Mutating a minibinder against a GDP-mannose pyrophosphatase

The site on this Hahellaceae GDP-mannose pyrophosphatase posed a problem of mixed chemistry. A tryptophan and a few aliphatic side chains offered greasy surface, but they lay among aspartates, glutamates and arginines, which are costly to take out of water without polar partners. Every structure and outcome described here was a computational prediction, and no binding was measured.

Target sequence: MSDSPEINPWRTLSSNQVYVNPWIQVEHREVIAPTGKPGIYGVVHMKNKAVGIVPVDDEGHTWLVGQYRYATECYSWEIPMGGAPHDEWTADAARRELQEETGLIADELSELMRLHTSNCVTDEQGVVYVARMLTQVGWNPDETEELKVRRLPLQEAVSMALSGAITDAISVAALLKIALQHPEWLTQSEQG

Starting binder, 63 residues: MKLDPEEQREFKRLLRKYIGEGVLSFRRLEAAIKEHGTQEELDILKRYLEKYFPAFYNRHIKR

The predicted pose of the binder on its target:
């Protein structure tokens, strides 16, 4: 038994790659669990960080991106999001992905949160930025990726997260955190 | 476009030197370098933005 909760109580006896493609690597590991019992552990390594962006303009509006998600077999409304190679600065990736998916550029970015998306199975890291001082650069990049883009009141996006109309975990966490930190942004479009 | 790690590190050094790592603003960085920095530092910023963020560069930086 570990003397401290910060010290890793797991032992890895062996690790074998059982699948790889351009986006993920899956390992089968033989381990000793914290209880001292031998066991197995499957780990999914993501080759990219997940980078999300919540754009919020001066009218209290945000943008969501809609697309059909192959893995979950459903249409999904999400904050703008993309992958960043581990050697790319996530702030640069955020600006790139925002423009690619919505046509927006932002002068100001600030980090909203860092998170693990499903820490029992994957080491995927997520980073979310808030983007302010937005400019639409007059093109529609969603036509090349078959994305839909929707500008809507931030309060409506938050309501979608609350109701389960949005089910992407990063999107839900980001929208709810913004609602708690910036309640004034939720009322701007209704009050003016 | 493939990010050059050396260009990224150089750009991050300018950010850290002039505006820190809180709110990341290209225009504030440009203003700070114009006021307190060198022409070479300004050229580094402009080349980075032109290469990696050309829409921002053309809209807000290039005259």
């Amino acid at each position: 038994m570990s003397d401290s909760p910060e010290i890793n109580p797991w032992r890895t006896l062996s690790s074998n790659q059982v699948y790889v493609n351009p986006w993920i690597q899956v390992e089968h590991r033989e381990v000793i669990a914290p209880t001292g019992k031998p066991g197995i552990y499957g780990v999914v390594h993501m080759k990219n960080k997940a980078v999300g962006i919540v754009p919020v303009d001066d009218e209290g509006h945000t943008w969501l991106v809609g697309q059909y998600r192959y893995a979950t077999e459903c249409y999904s409304w999400e904050i703008p999001m993309g992958g960043a190679p581990h050697d790319e600065w996530t702030a640069d990736a955020a600006r790139r992905e925002l423009q690619e998916e919505t046509g927006l550029i932002a002068d100001e970015l600030s980090e909203l949160m860092r998170l693990h998306t499903s820490n029992c199975v994957t080491d995927e890291q997520g980073v979310v930025y808030v983007a302010r001082m937005l400019t639409q650069v007059g093109w529609n990049p969603d036509e090349t990726e078959e994305l839909k883009v929707r500008r809507l009141p931030l309060q409506e996006a938050v309501s979608m997260a609350l109701s389960g109309a949005i089910t992407d975990a990063i999107s839900v966490a980001a929208l709810l955190k913004i609602a708690l930190q910036h309640p004034e942004w939720l009322t701007q479009s209704e009050q003016g | 476009m493939k990010l050059d790690p050396e260009e990224q590190r150089e750009f991050k050094r300018l950010l850290r030197k002039y505006i820190g790592e809180g709110v990341l603003s290209f225009r504030r960085l440009e203003a700070a370098i114009k006021e307190h920095g060198t022409q070479e530092e300004l050229d580094i910023l402009k080349r980075y933005l032109e290469k990696y963020f050309p829409a921002f560069y053309n809209r807000h930086i290039k005259r």

In the starting model, the binder's first helix gathered around target W89. Binder residues 23 to 27 ran along the target strand at D107 to L109, with L24 pairing backbone to backbone with L109. Binder Y48 and F53 met the target helix carrying D92 and R95, and the binder's fourth helix lay near target I105 and T135. The starting design was the first running best.

The mutant L3->Q + F56->L scored below the start. Binder L3, in the N-terminal loop, had rested on target E88, while F56, in the fourth helix, had covered target I105, A106 and D107. Both mutations reduced nonpolar surface, but the mutant could not be placed reliably on the target, and their effects could not be separated.

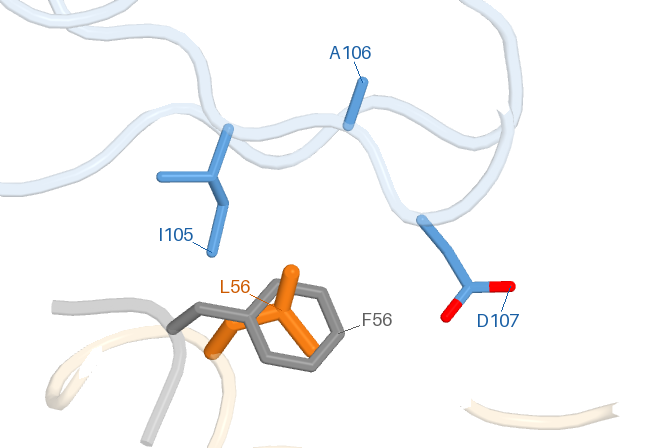
F56->L beside target I105, A106 and D107, with the old side chain gray, the new one orange and target residues blue. The close-ups each come from a single predicted structure, whose polar contacts are dashed; some don't hold up in repeat predictions, and the text doesn't count them.

With R27->Q + F56->Y, predicted affinity was far lower. Binder R27, in the second helix, had formed a salt bridge with target D107, which neutral glutamine cannot do. Tyrosine added a hydroxyl to the ring lying over target I105. Either mutation could have been responsible, and no trustworthy model of the complex emerged.

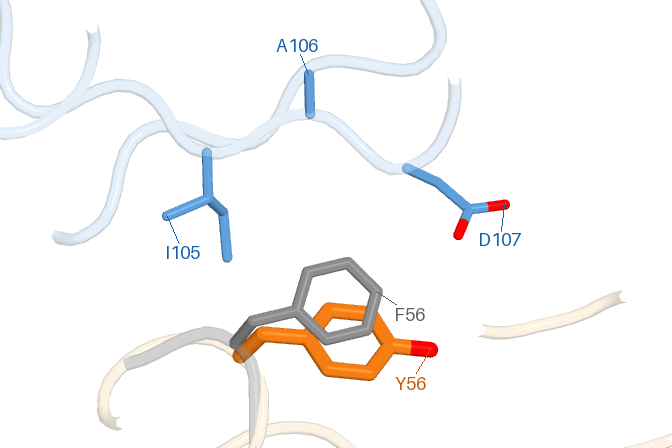
F56->Y laid onto the earlier design's pose, near target I105, A106 and D107.

F26->P was predicted to destabilize the complex severely. At the start of the second helix, binder F26 had leaned on target R95 and hydrogen bonded through its backbone to D107. The mutant's placement was uncertain, but proline has neither an aromatic ring nor a backbone NH, so it plausibly gave up both interactions.

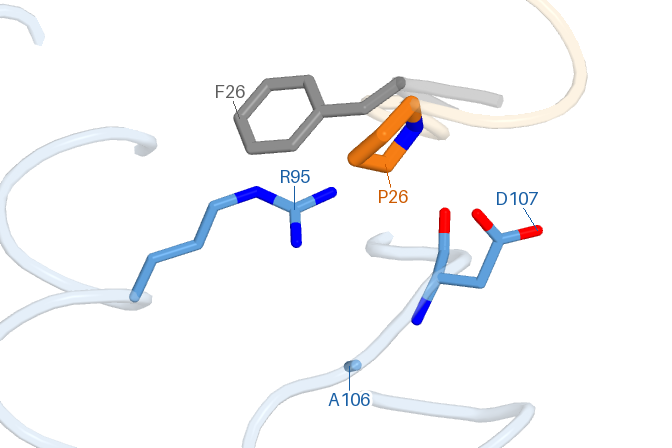
F26->P with target R95, A106 and D107.

The mutant V23->W scored far below the running best. Binder V23 had sat against target E108, just before the backbone pairing made by L24. No dependable binding geometry was found. An indole may have been too bulky for a loop that approached the target strand so closely.

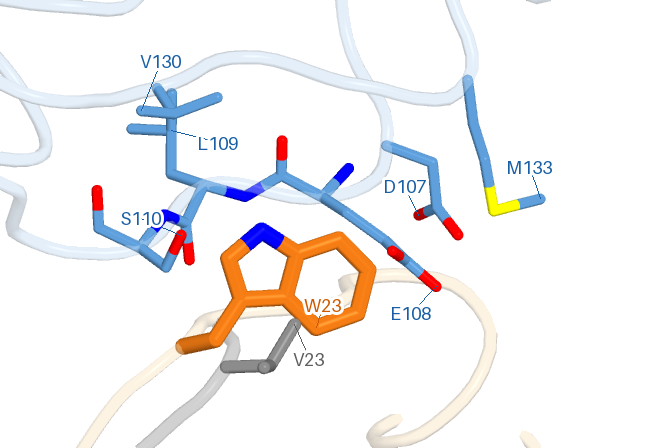
V23->W laid onto the earlier design's pose, near target D107 to S110, V130 and M133.

Predicted affinity increased greatly with F26->W, and this mutant became the running best. Like the phenylalanine, binder W26 lay against target R95. The broader, electron-rich indole probably made a better partner for the arginine's long chain and positive charge. That was an inference, since the model showed no new contact and even lost the backbone hydrogen bond from position 26 to target D107 and the touch of binder F11 on target W89.

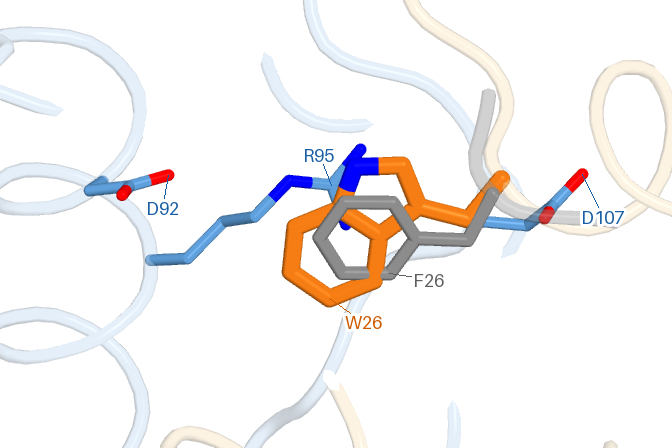
F26->W with target D92, R95 and D107.

L3->Y + L15->I was predicted to boost binding further, and both mutations were carried forward. Where leucine had only rested on target E88, binder Y3 hydrogen bonded to it and also reached D92. Tyrosine seemed suited to this acidic patch, offering a hydroxyl as well as a flat surface. In the first helix, I15 stayed on target W89, and binder F11 returned to that ring. The gain could not be assigned to either mutation alone.

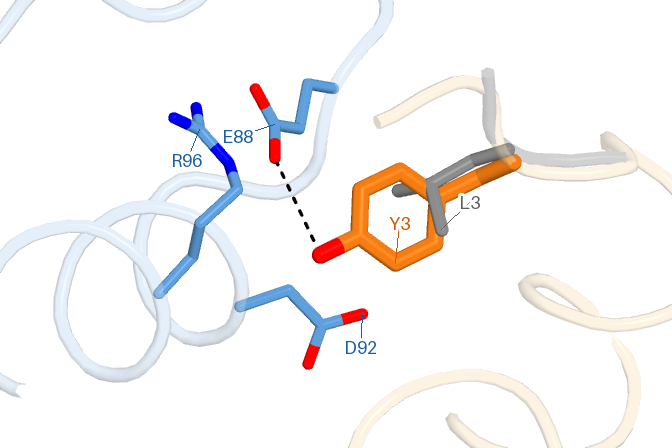
L3->Y with target E88, D92 and R96.

For F11->L + W26->P, predicted affinity decreased sharply, and the binder no longer had a well-defined position. Binder F11 had touched target W89, while W26 had covered R95 and, in the running best, paired with the backbone of D107. Proline was the likelier cause, because it had been very damaging here on its own.

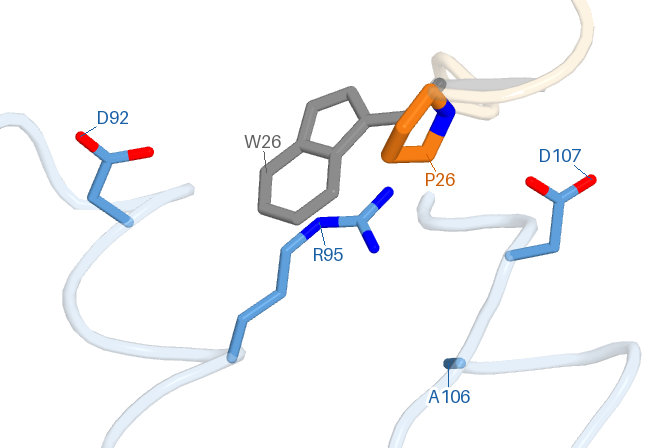
W26->P laid onto the earlier design's pose, near target D92, R95, A106 and D107.

D4->N left predicted affinity essentially unchanged and was not kept. Neither residue at this position in the binder's N-terminal loop made a lasting contact with the target, which probably explained why removing the charge mattered so little.

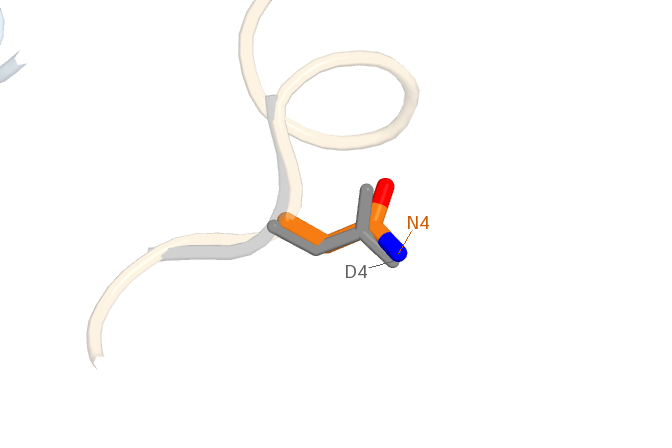
D4->N, with no target residue close enough to be drawn.

The mutant I15->F scored level with the running best, which stayed in place. Either side chain at binder position 15 lay against target W89. Elsewhere, binder L24 gained contact with target L109 and Y3 lost its hydrogen bond to E88. In this setting, the larger ring brought no evident advantage.

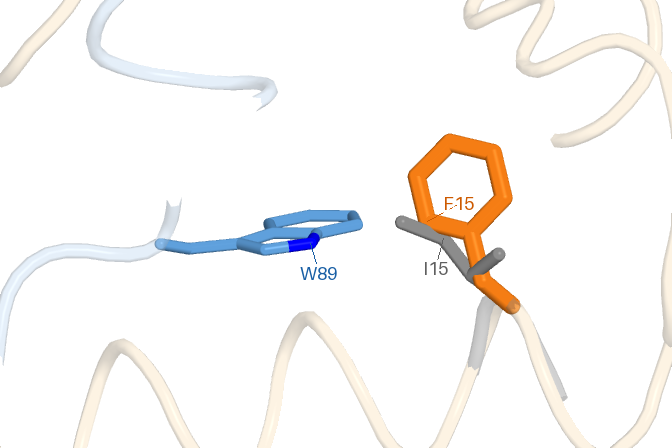
I15->F with target W89.

F11->L + R59->H also made little difference to predicted affinity and was set aside. Binder L11 only grazed target W89. In the fourth helix, H59 touched target V137 in place of I105 and T135, while its neighbor H60 hydrogen bonded to T135. Leucine at 11 was thus tolerable in this pairing, which strengthened the case against proline in the earlier double mutant.

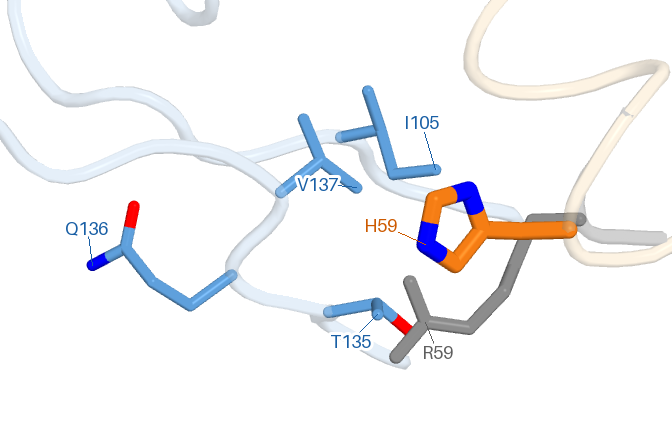
R59->H with target I105, T135, Q136 and V137.

V23->Y + H60->L was predicted to diminish binding greatly. Binder Y23 kept the contact with target E108 and even added a hydrogen bond to it. L60 lost the light touch that histidine had made on target I105 and T135, and could not hydrogen bond through its side chain. The contacts did not explain so large a drop. It echoed the result with tryptophan at 23, although the mutation at 60 may have contributed.

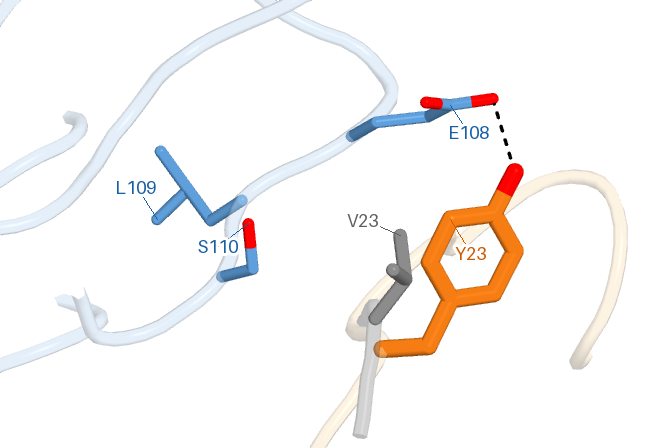
V23->Y with target E108, L109 and S110.

Predicted affinity was lower for M1->F + F53->L. Binder M1 had merely brushed target R96, and F1 found no stable partner. In the loop before the fourth helix, F53 had spanned target D92 and R95, whereas L53 reached only R95. Binder Y3 also shifted, giving up D92 and its hydrogen bond to E88 for contacts with D87 and the W89 backbone. Reduced coverage of the target helix was a plausible cause, though it was not isolated.

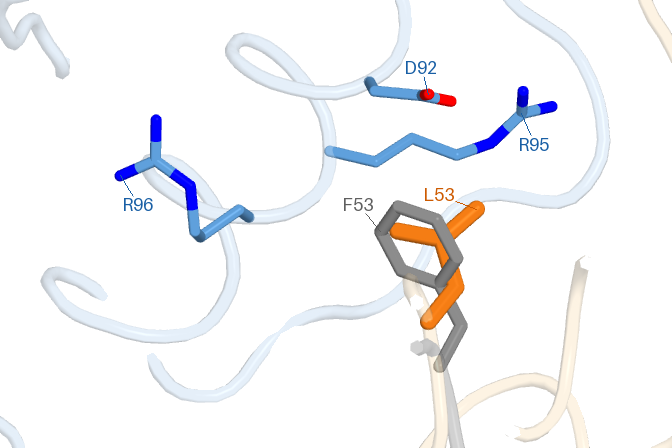
F53->L with target D92, R95 and R96.

I15->A + F56->W scored below the running best. The small binder A15 hardly reached target W89. W56 kept target I105 and D107 but exchanged A106 for T135, and binder Y3 moved from E88 toward R96. Thinner packing on the target tryptophan, a poorer fit of the larger ring at 56, or both could have accounted for the loss.

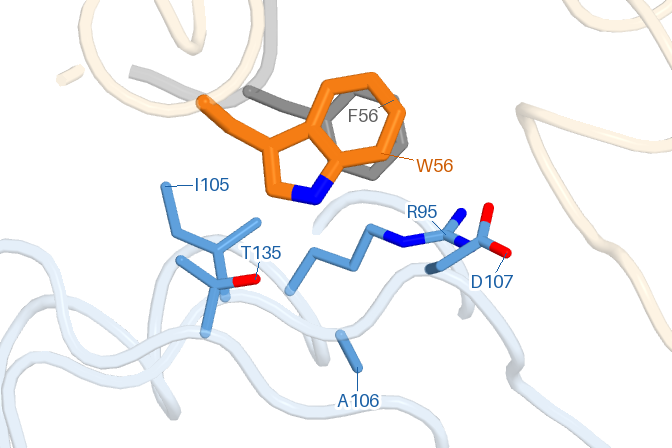
F56->W with target R95, I105, A106, D107 and T135.

F11->I + I15->F was predicted to stabilize the complex and became the running best. Both binder positions, one helical turn apart, remained on target W89. Binder Y3 moved its hydrogen bond from E88 to D87, and L24 gained contact with L109. Since I15->F alone had been neutral, the gain appeared to require I11. Perhaps one branched side chain and one ring fitted around the indole better than two rings, with the ring best placed at 15.

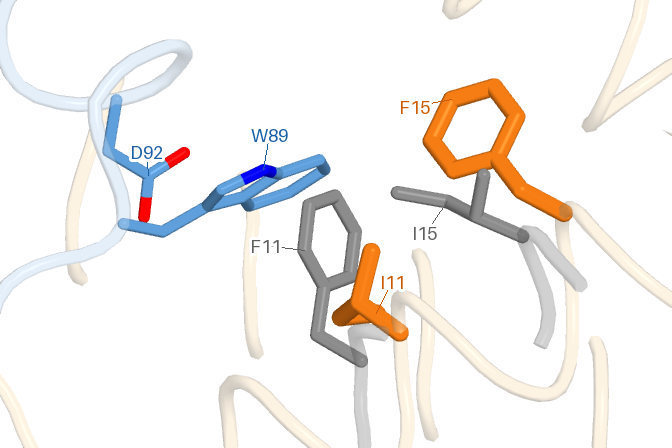
F11->I + I15->F with target W89 and D92.

Predicted affinity decreased with F15->L. Leucine still touched target W89, but binder I11 no longer did. The hydrogen bond from binder Y3 to target D87 also disappeared, as did the backbone pairing of W26 with D107. This suggested that the ring at 15 did matter once position 11 was isoleucine.

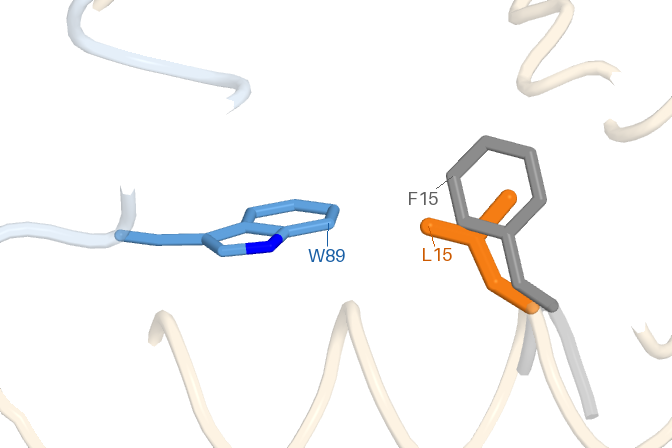
F15->L with target W89.

F56->L, this time alone, scored far below the running best. Phenylalanine had stretched across target I105, A106 and D107, but leucine held only I105. Binder A55 gained contact with I105, while R28 lost a salt bridge to target E108 and H60 its hydrogen bond to T135. The flat ring probably helped seat the binder along this strand, which also fitted the decline of the first mutant.

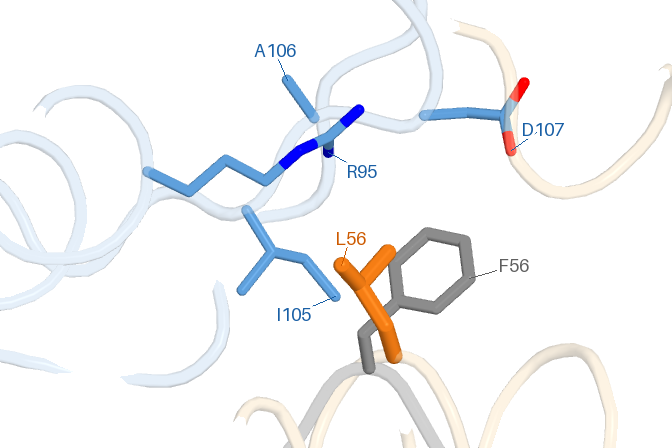
F56->L with target R95, I105, A106 and D107.

With Y3->R, predicted affinity stayed about the same, and tyrosine was retained. Binder Y3 had lain along target P85, D87 and E88 and hydrogen bonded to D87. Arginine formed a salt bridge with E88 instead, but came close to the positive target R96. Repulsion and lost packing may have offset the new attraction.

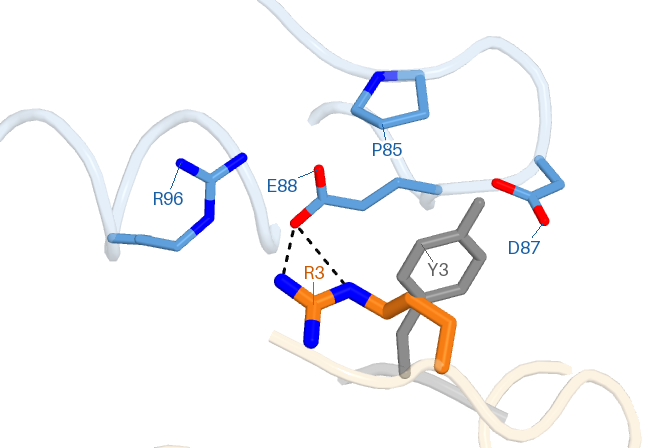
Y3->R with target P85, D87, E88 and R96.

Q8->R + S25->N was predicted to diminish binding strongly. In the first helix, R8 still lay on target W89, but hydrogen bonded to the backbone of D87, whereas glutamine had bonded to that of W89. Binder S25 had hydrogen bonded to target D107, and the larger asparagine turned to E108 instead. Binder W26 lost a backbone hydrogen bond to D107, and Y3 left D87. Disruption around D107 was a reasonable explanation, but neither mutation was tested alone.

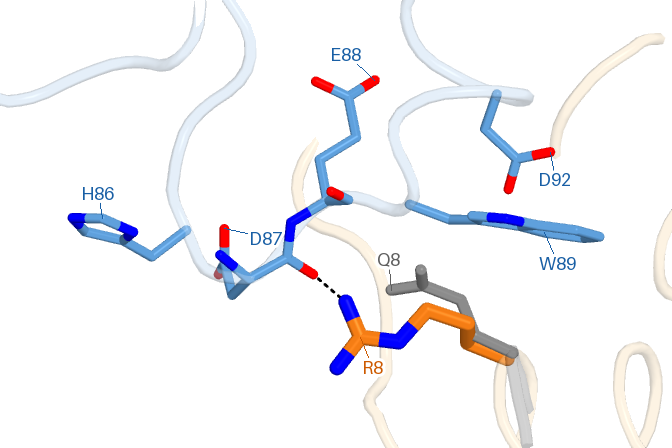
Q8->R with target H86, D87, E88, W89 and D92.

The best design overall carried L3->Y + F11->I + L15->F + F26->W. It scored far above the start, and its interface was modelled with confidence.

Final sequence: MKYDPEEQREIKRLFRKYIGEGVLSWRRLEAAIKEHGTQEELDILKRYLEKYFPAFYNRHIKR

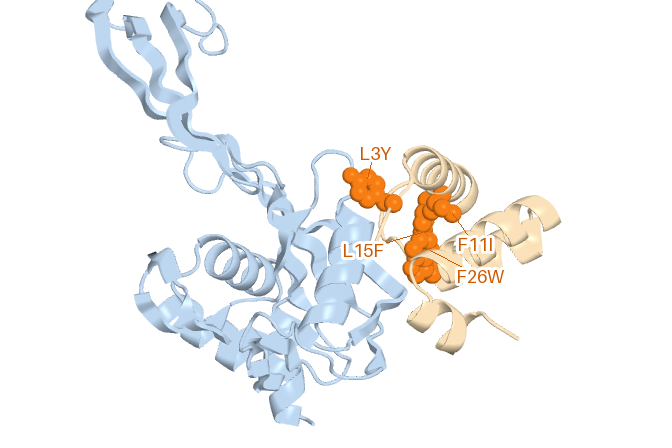
The final complex, with the target pale blue, the binder pale orange and the side chains that differ from the start as orange spheres.

Taken together, the predictions favored a large aromatic at binder position 26, with tryptophan against target R95, and phenylalanine at 56 across target I105 to D107. Around target W89 they favored the hydrophobic pair I11 and F15, alongside Q8, K12 and L24. Position 3 did equally well with tyrosine or arginine, both able to bond to the acidic target loop at D87 and E88.

The favored design also kept compact V23 and S25 on either side of the backbone pairing between binder L24 and target L109. Binder residues 25 to 27 supplied hydrogen bonds to target D107, R28 a salt bridge to E108, and H60 a hydrogen bond to T135, while Y48 and F53 met D92. Most of these were not tested individually.

The clearest things to avoid were proline at 26, tryptophan at 23, leucine at 56, and leucine at 15 when next to I11. Tyrosine at 23, asparagine at 25, glutamine at 27, leucine at 53 and other aromatics at 56 were also suspect, though each was predicted to weaken binding only in the company of a second mutation.